Engineer: The target is a bacterial MoaD/ThiS family protein: MKCTIVVELKLFMFLKKHLPKTAAEGKVQLEFEKGATVKDLLSRMGIPVEDDNIIVINGIAYKQNDTTNALELNDGDTIAIFPPIAGGSRLLPDLRR

The starting minibinder, numbered like the target from its first residue, is: QNENESDKAFAFRALAKKGGKLKDVTIYFYLDDNKLYIFLSFGDQVSVVEEEDKNKVDEKKLRKFFEKKGLDAEEVLKEVKKFLQ

Structure prediction before any mutation:
């Protein structure tokens, strides 16, 4: 059983600033020791662990929080991170029905 | 095209009706090149639906996704169309 894993990470929008300049299409492959977590990935990239990004792992979306940060990475995982955005607060007026 | 300007995002809050109760949801749209991502965030839970081509959006799929989550699908679809303009 191999001691390292390789994951593919894609960062969106202003998070792309955390990528090496050689990254193509907002993507980078990262190697970790087996047992590495989402927290280790965030730290490697310099993304604060206390941020509230959206993290998509193999097509499943999670909020960045202590539980998600503790998830183990697996060899071949695809991970995408979307930053929080400020938007207008609005309640859709007809939801009362 | 200009890769640095292909990204855009929009977020807004709505009320979803589930089990006779209203719940707050934050809805996020992200566009990366031609791919559309829609997230529905309910407290600590988030769901995603993806469209591979912003010009070939499957409205039936999106309508089902929004309805399953208790949203007014036609109102959310109006917001999707505005975002993609």
């Amino acid at each position: 059983m191999k001691c390292t894993i390789v994951v593919e990470l894609k960062l969106f929008m202003f998070l792309k600033k955390h990528l090496p300049k050689t990254a193509a299409e907002g993507k980078v492959q990262l190697e970790f020791e087996k047992g590495a977590t989402v927290k280790d990935l965030l730290s490697r990239m310099g993304i604060p662990v206390e941020d509230d990004n959206i993290i998509v792992i193999n097509g499943i979306a999670y909020k960045q929080n202590d539980t998600t940060n503790a998830l183990e990475l697996n060899d071949g995982d695809t991970i995408a991170i979307f930053p929080p955005i400020a938007g207008g607060s609005r309640l859709l007026p007809d939801l009362r029905r | 095209q200009n890769e640095n300007e292909s990204d855009k995002a929009f977020a807004f809050r709505a009320l979803a009706k589930k089990g006779g109760k209203l719940k707050d949801v934050t809805i996020y749209f992200y566009l990366d090149d031609n791919k559309l991502y829609i997230f529905l965030s309910f407290g600590d839970q988030v769901s995603v639906v993806e469209e591979e081509d912003k010009n070939k959006v499957d409205e039936k799929k999106l309508r089902k996704f929004f309805e399953k989550k208790g949203l007014d699908a036609e109102e959310v679809l109006k917001e999707v169309k505005k975002f993609l303009q």

Where does it sit?

Analyst: Its beta strands lie across a hydrophobic target surface formed by Phe12, Met13, Ile54, Val56, Ala61, Phe82 and Ile85, bordered by Lys10, Lys16 and Lys63. Binder Tyr30, Tyr37 and Phe39 cover much of it, and the first strand runs beside the target's C-terminal tail. Every structure and binding effect here is computed, not measured.

Engineer: Taking that binder as the parent sequence, what do Leu15Lys, Lys17Arg, Asp44Glu and Glu79Asn do?

Analyst: Computed binding goes down. Lys15 gives up a faint touch on target Leu91, Glu44 gains a hydrogen bond to target Asn65, and positions 17 and 79 stay clear. The binder shifts, but these contacts don't explain the decline.

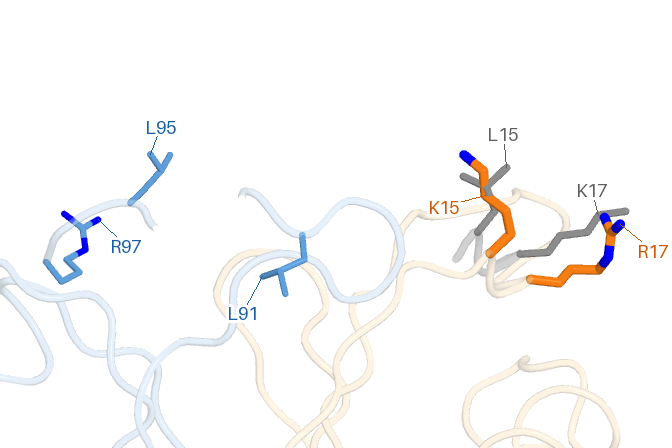
Leu15Lys and Lys17Arg near target Leu91, Leu95 and Arg97, with old side chains gray, new ones orange and the target blue. Here and below, any dashes link polar atoms that lie close in one sampled model; a bond that most other predictions lack is treated as absent in the text.

Engineer: What about Arg13Leu, Leu15Arg, Tyr30Leu and Phe39Met?

Analyst: This mutant is far inferior by the score, with no reliable placement. In the parent sequence, Tyr30 lies against target Met13, Phe82 and Ile85, and Phe39 against target Ile54, Val56, Ala61 and Phe82. Removing both rings plausibly hollows out the interface, although the other replacements may contribute.

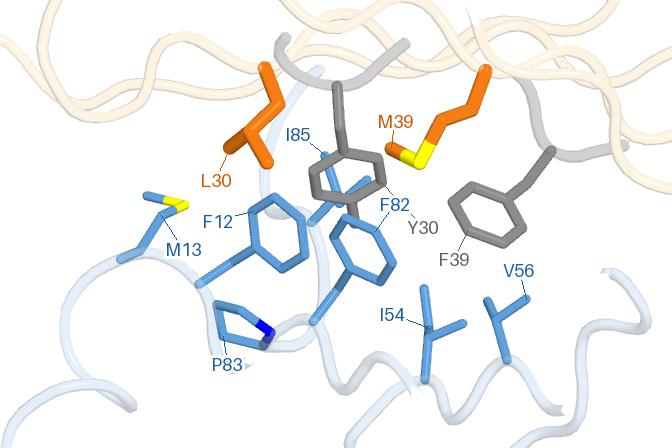
Tyr30Leu and Phe39Met with target Phe12, Met13, Ile54, Val56, Phe82, Pro83 and Ile85.

Engineer: And Leu15Glu, Tyr30Phe and Lys69Leu?

Analyst: Computed binding drops sharply, and the binder finds no convincing position. Phenylalanine keeps the ring but lacks the hydroxyl that lets Tyr30 hydrogen-bond to the backbone of target Pro83. That is the likeliest cause, since Leu15 only grazes the target and Lys69 makes no lasting contact.

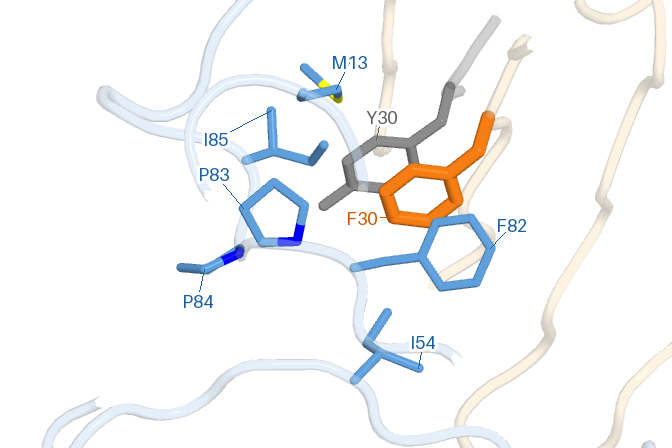
Tyr30Phe with target Met13, Ile54, Phe82, Pro83, Pro84 and Ile85.

Engineer: How do Asp7Ile, Ala16Ser, Leu22Glu and Asp44Glu fare?

Analyst: They are inferior by the score. Asp7 forms a salt bridge with target Lys16 and a hydrogen bond to the target Met13 backbone; isoleucine merely rests against Met13, which suggests the acid matters. The binder also moves, and its Ala11 loses a backbone hydrogen bond to target Gly88.

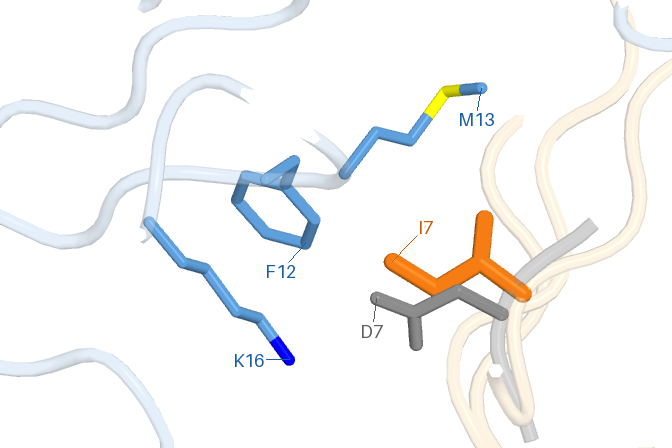
Asp7Ile with target Phe12, Met13 and Lys16.

Engineer: What happens with Phe12Thr, Phe39Glu, Asp44Asn and Val48Ile?

Analyst: Computed binding goes far down, leaving no dependable arrangement. Glu39 would put a charge where phenylalanine meets the target's hydrophobic patch, and burying an unpaired carboxylate is costly. It is the main suspect, though not tested alone.

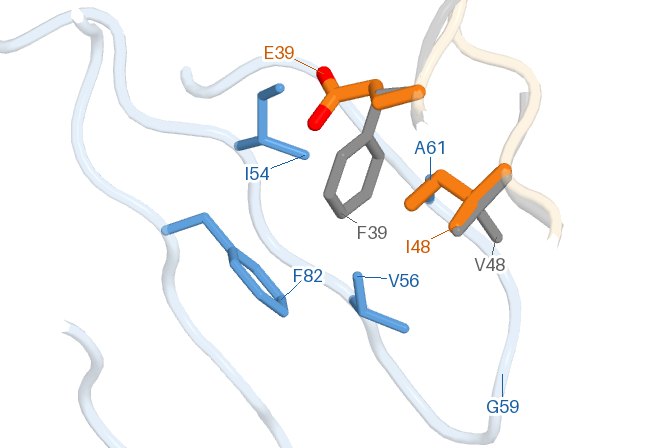
Phe39Glu and Val48Ile, laid onto the parent sequence's pose, with target Ile54, Val56, Gly59, Ala61 and Phe82.

Engineer: What of Ser41Pro, Asp44Glu and Val46Ile?

Analyst: The mutant is much inferior by the score. Pro41 loses serine's hydrogen bond to target Lys63 and, lacking a backbone NH, may disturb the third strand. Ile46 trades target Lys63 for Ile54, while binder Tyr30 and Val48 part from target Met13 and Ala61, respectively.

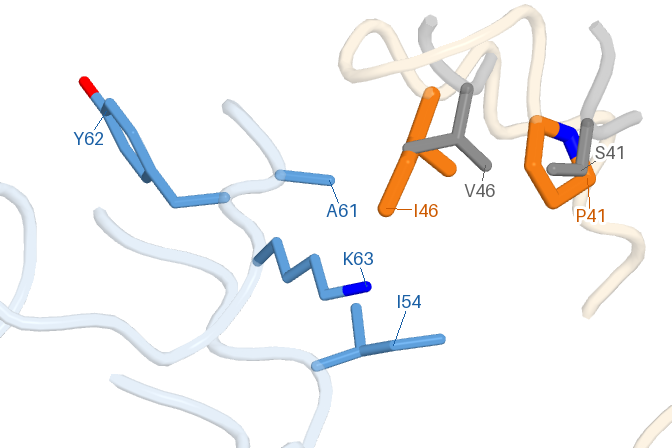
Val46Ile and Ser41Pro, with the old binder laid onto the new pose, beside target Ile54, Ala61, Tyr62 and Lys63.

Engineer: And Ala11His, Ser41Phe and Val76His?

Analyst: Computed binding falls steeply. His11 makes more extensive contact than alanine, from target Ile85 to Gly88, and Phe41 leans on target Ile54 and Lys63. However, binder positions 41 and 43 both lose their hydrogen bonds to that lysine. Added contact evidently doesn't guarantee a better prediction.

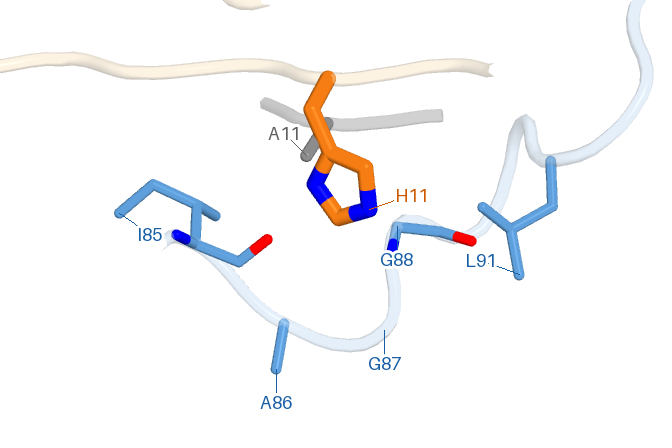
Ala11His with target Ile85, Ala86, Gly87, Gly88 and Leu91.

Engineer: What comes of Ala11Thr, Ala14Val, Leu15Ser and Phe29Tyr?

Analyst: By the score, a far inferior mutant. The binder shifts and none of these residues holds onto the target, so Ala11's contacts with target Ile85 and Gly88 disappear. Binder Asp33 also approaches target Glu25, pairing like charges. Position 11 may have little room for anything beyond alanine.

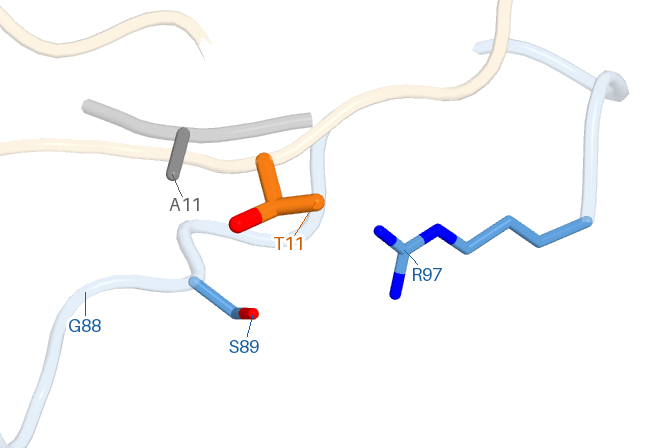
Ala11Thr, with the old binder laid onto the new pose, beside target Gly88, Ser89 and Arg97.

Engineer: How about Asp7Glu, Tyr28Lys and Lys35Glu?

Analyst: Computed binding goes up, and this becomes the parent sequence. Glu7 keeps the salt bridge to target Lys16, and Lys28 stays against target Ile85 while releasing Ile54. Glu35, previously a lysine without steady contact, takes over the salt bridge to target Lys10 from binder Asp32. The binder shifts, shedding hydrogen bonds at positions 7, 11 and 41. Better charge matching may outweigh those losses, but no replacement can be credited individually.

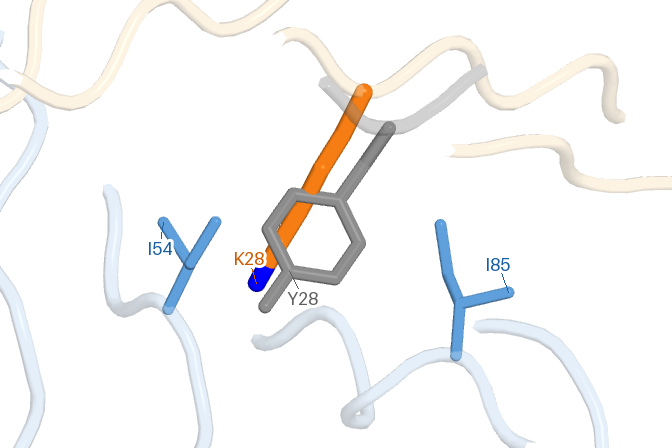
Tyr28Lys with target Ile54 and Ile85.

Engineer: From there, what do Leu15Trp, Glu35Asp, Phe39Ile and Glu75Arg do?

Analyst: Computed binding goes down. Asp35 preserves the bridge to target Lys10 and Trp15 reaches target Arg96, but Ile39 retains only Ile54 and Phe82 of the target patch, losing Val56 and Ala61. The smaller, branched side chain probably can't span it.

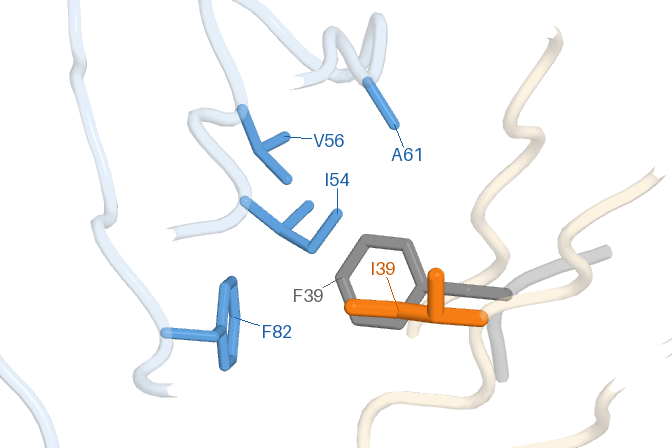
Phe39Ile with target Ile54, Val56, Ala61 and Phe82.

Engineer: And Phe10Leu, Ala11Leu and Lys28Tyr?

Analyst: These are far inferior by the score. Tyr28 recovers target Ile54, and Leu11 adds contact with target Ser89 and a backbone hydrogen bond to Arg90. Yet binder Ala9 and Tyr30 leave target Met13, and binder Val46 leaves target Lys63. Bulk at position 11 may be unsettling the surrounding fit.

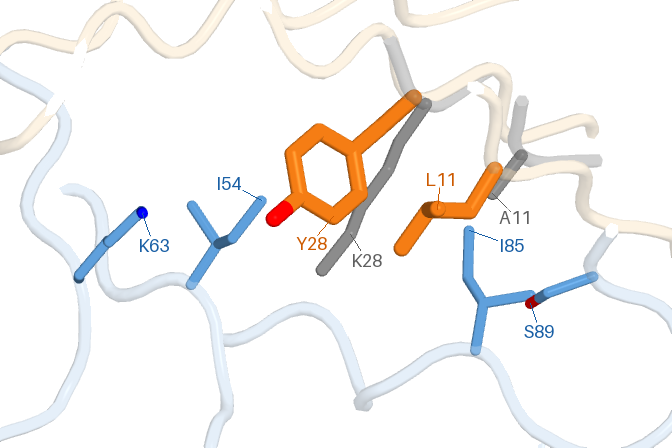
Ala11Leu and Lys28Tyr with target Ile54, Lys63, Ile85 and Ser89.

Engineer: What follows from Ala9Leu, Phe12Asn and Arg13Ile?

Analyst: A large fall in computed binding, with no trustworthy placement. In the parent sequence, Ala9 sits against target Met13 and Ile85, while binder Phe12 and Arg13 meet tail residues Leu92 and Leu91. Crowding at position 9 or a looser hold on the tail could each be responsible.

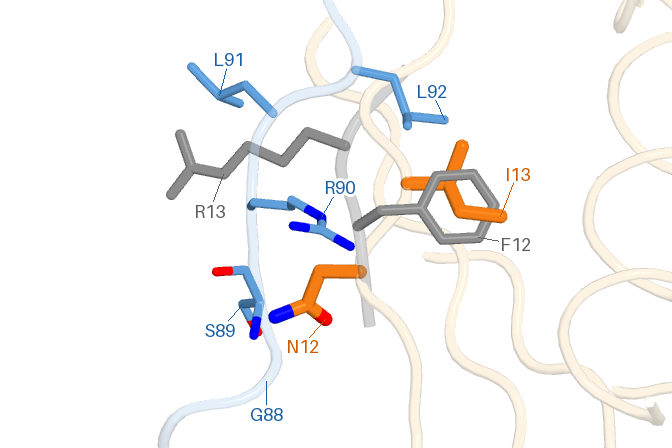
Arg13Ile and Phe12Asn, laid onto the parent sequence's pose, with target Gly88 through Leu92.

Engineer: What about Glu7Lys, Lys8Ala and Phe39Met?

Analyst: Computed binding goes far down, and the binder has no settled position. Lys7 would face target Lys16 with a like charge instead of a salt bridge, and flexible methionine replaces the broad ring at position 39. Either could account for it.

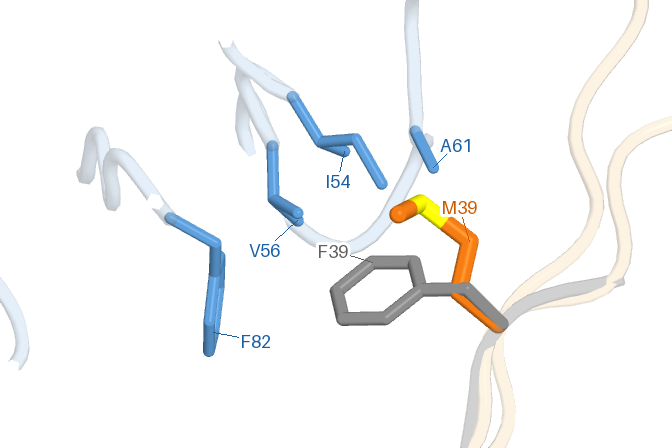
Phe39Met, laid onto the parent sequence's pose, with target Ile54, Val56, Ala61 and Phe82.

Engineer: And Leu15Ile, Lys28Arg and Glu79Ile?

Analyst: Computed binding is essentially unchanged, so the parent sequence stays. Arg28 touches target Ile54 as well as Ile85, while Ile15 and Ile79 make no lasting contact. Either long, basic side chain seems acceptable at position 28, presumably because both can lay their carbon stems against Ile85.

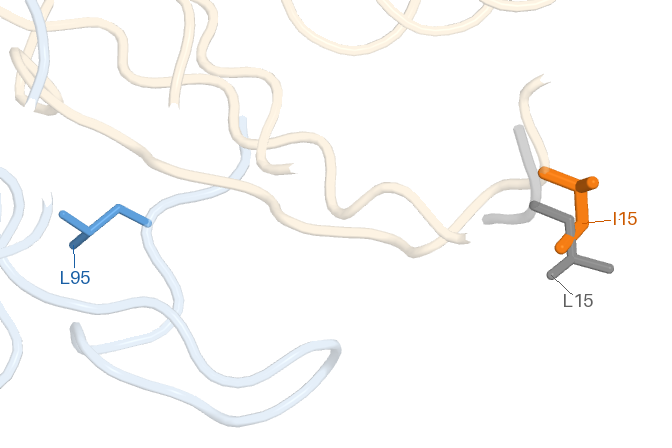
Leu15Ile near target Leu95.

Engineer: How do Lys23Arg, Gln45Lys, Val48Met and Glu50Thr compare?

Analyst: The mutant is superior by the score and becomes the parent sequence. Of these positions, only 48 holds a target contact: valine touches Ala61, whereas the longer methionine reaches Val56 and Gly59. That may extend the hydrophobic coverage, though the others could help indirectly. Binder Glu7 also settles against target Met13 as Ala9 and Tyr30 leave it.

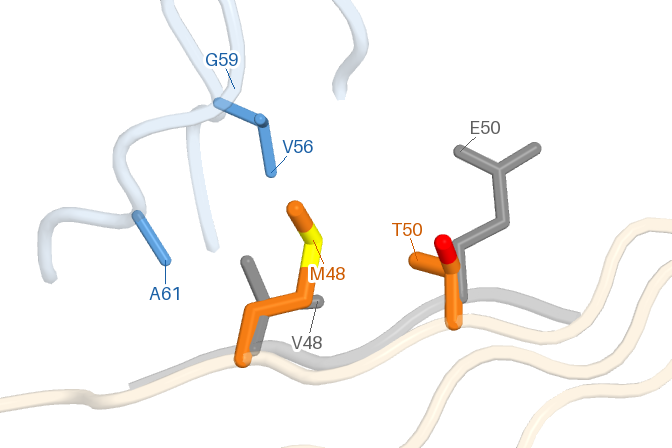
Val48Met and Glu50Thr with target Val56, Gly59 and Ala61.

Engineer: What do Glu7Trp, Arg13Thr and Met48Val do to that sequence?

Analyst: Computed binding goes down. Trp7 touches target Met13 but forfeits the hydrogen bond to its backbone and the salt bridge to Lys16. Thr13 loses arginine's backbone pairing with target Arg90 and only brushes Leu91, and Val48 retreats to target Ala61. All three plausibly contribute.

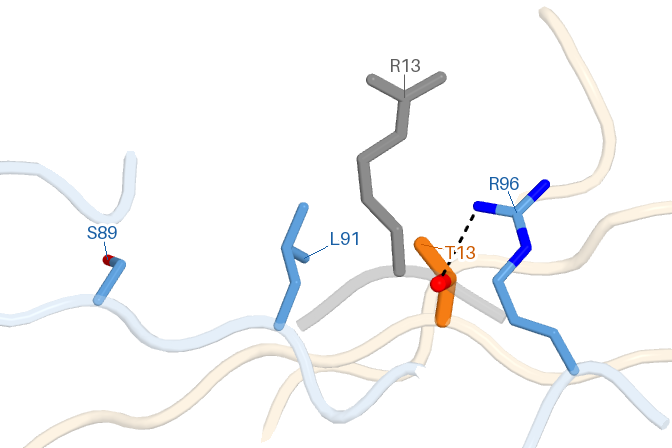
Arg13Thr with target Ser89, Leu91 and Arg96.

Engineer: And Phe10Ile, Phe12Asp, Leu15Tyr and Asp32Leu?

Analyst: That combination is far inferior by the score. Asp32 bridges target Lys10 and Lys16 in the parent sequence; leucine offers only hydrophobic contact with target Phe12 and Phe82. Binder Glu35 loses its bridge to Lys10 too, and Asp12 lets go of target Leu95. Lost charge pairing probably compounds a weaker hold on the tail.

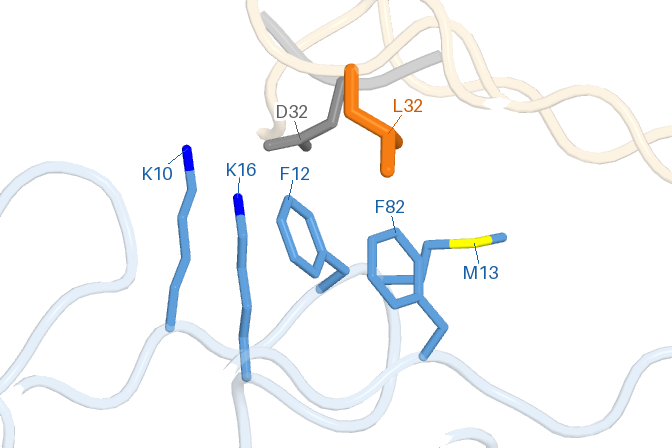
Asp32Leu with target Lys10, Phe12, Met13, Lys16 and Phe82.

Engineer: What about Glu7Ile, Arg13Phe, Leu15Ala and Ser41Gln?

Analyst: Computed binding declines. Ile7 cannot pair with target Lys16, and Phe13 rests on target Arg90 without the former backbone hydrogen bond. Binder Phe12 and Met48 also lose target Leu95 and Val56, respectively. New contacts, including Gln41 against target Lys63, apparently don't compensate.

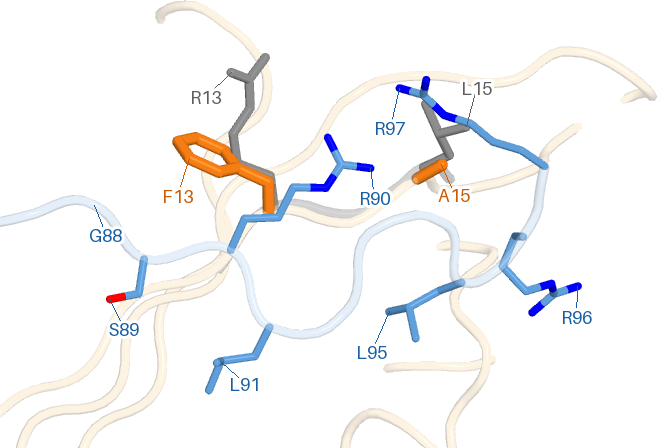
Arg13Phe and Leu15Ala with target Gly88 through Leu91 and Leu95 through Arg97.

Engineer: Which design is best overall?

Analyst: The one carrying Asp7Glu, Lys23Arg, Tyr28Lys, Lys35Glu, Gln45Lys, Val48Met and Glu50Thr. It is far superior to the start by the score, with a confidently predicted interface: QNENESEKAFAFRALAKKGGKLRDVTIKFYLDDNELYIFLSFGDKVSMVTEEDKNKVDEKKLRKFFEKKGLDAEEVLKEVKKFLQ

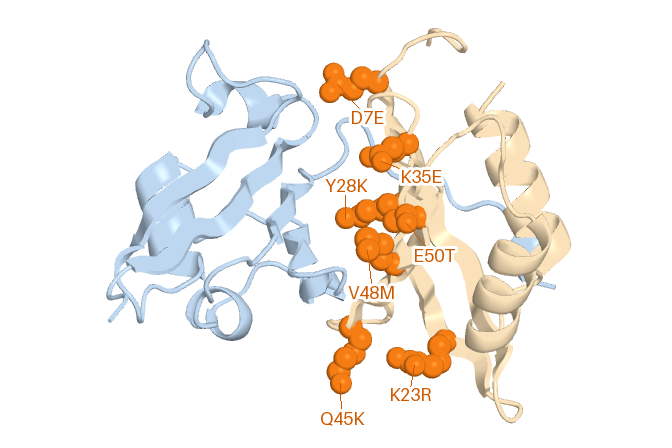
The final complex, with the target pale blue, the binder pale orange and side chains differing from the start as orange spheres.

Engineer: So what does this target want from a binder?

Analyst: Replacements always come in groups, so individual preferences are inferences. The predictions favor an aromatic center: binder Phe39 across target Ile54, Val56, Ala61 and Phe82, Tyr37 on target Phe12 and Phe82, and Tyr30 bonding to the target Pro83 backbone. Binder Met48 extends that surface, and lysine or arginine suits position 28 beside target Ile85.

At the rim, they favor acids at binder positions 7, 32 and 35, facing target Lys10 and Lys16. Along the first strand, they favor small alanines at 9 and 11, with Phe12 and Arg13 holding the target's tail. They disfavor losing the ring at 39 or the hydroxyl at 30, putting hydrophobic or basic residues in place of the rim acids, and introducing proline or bulk at 41.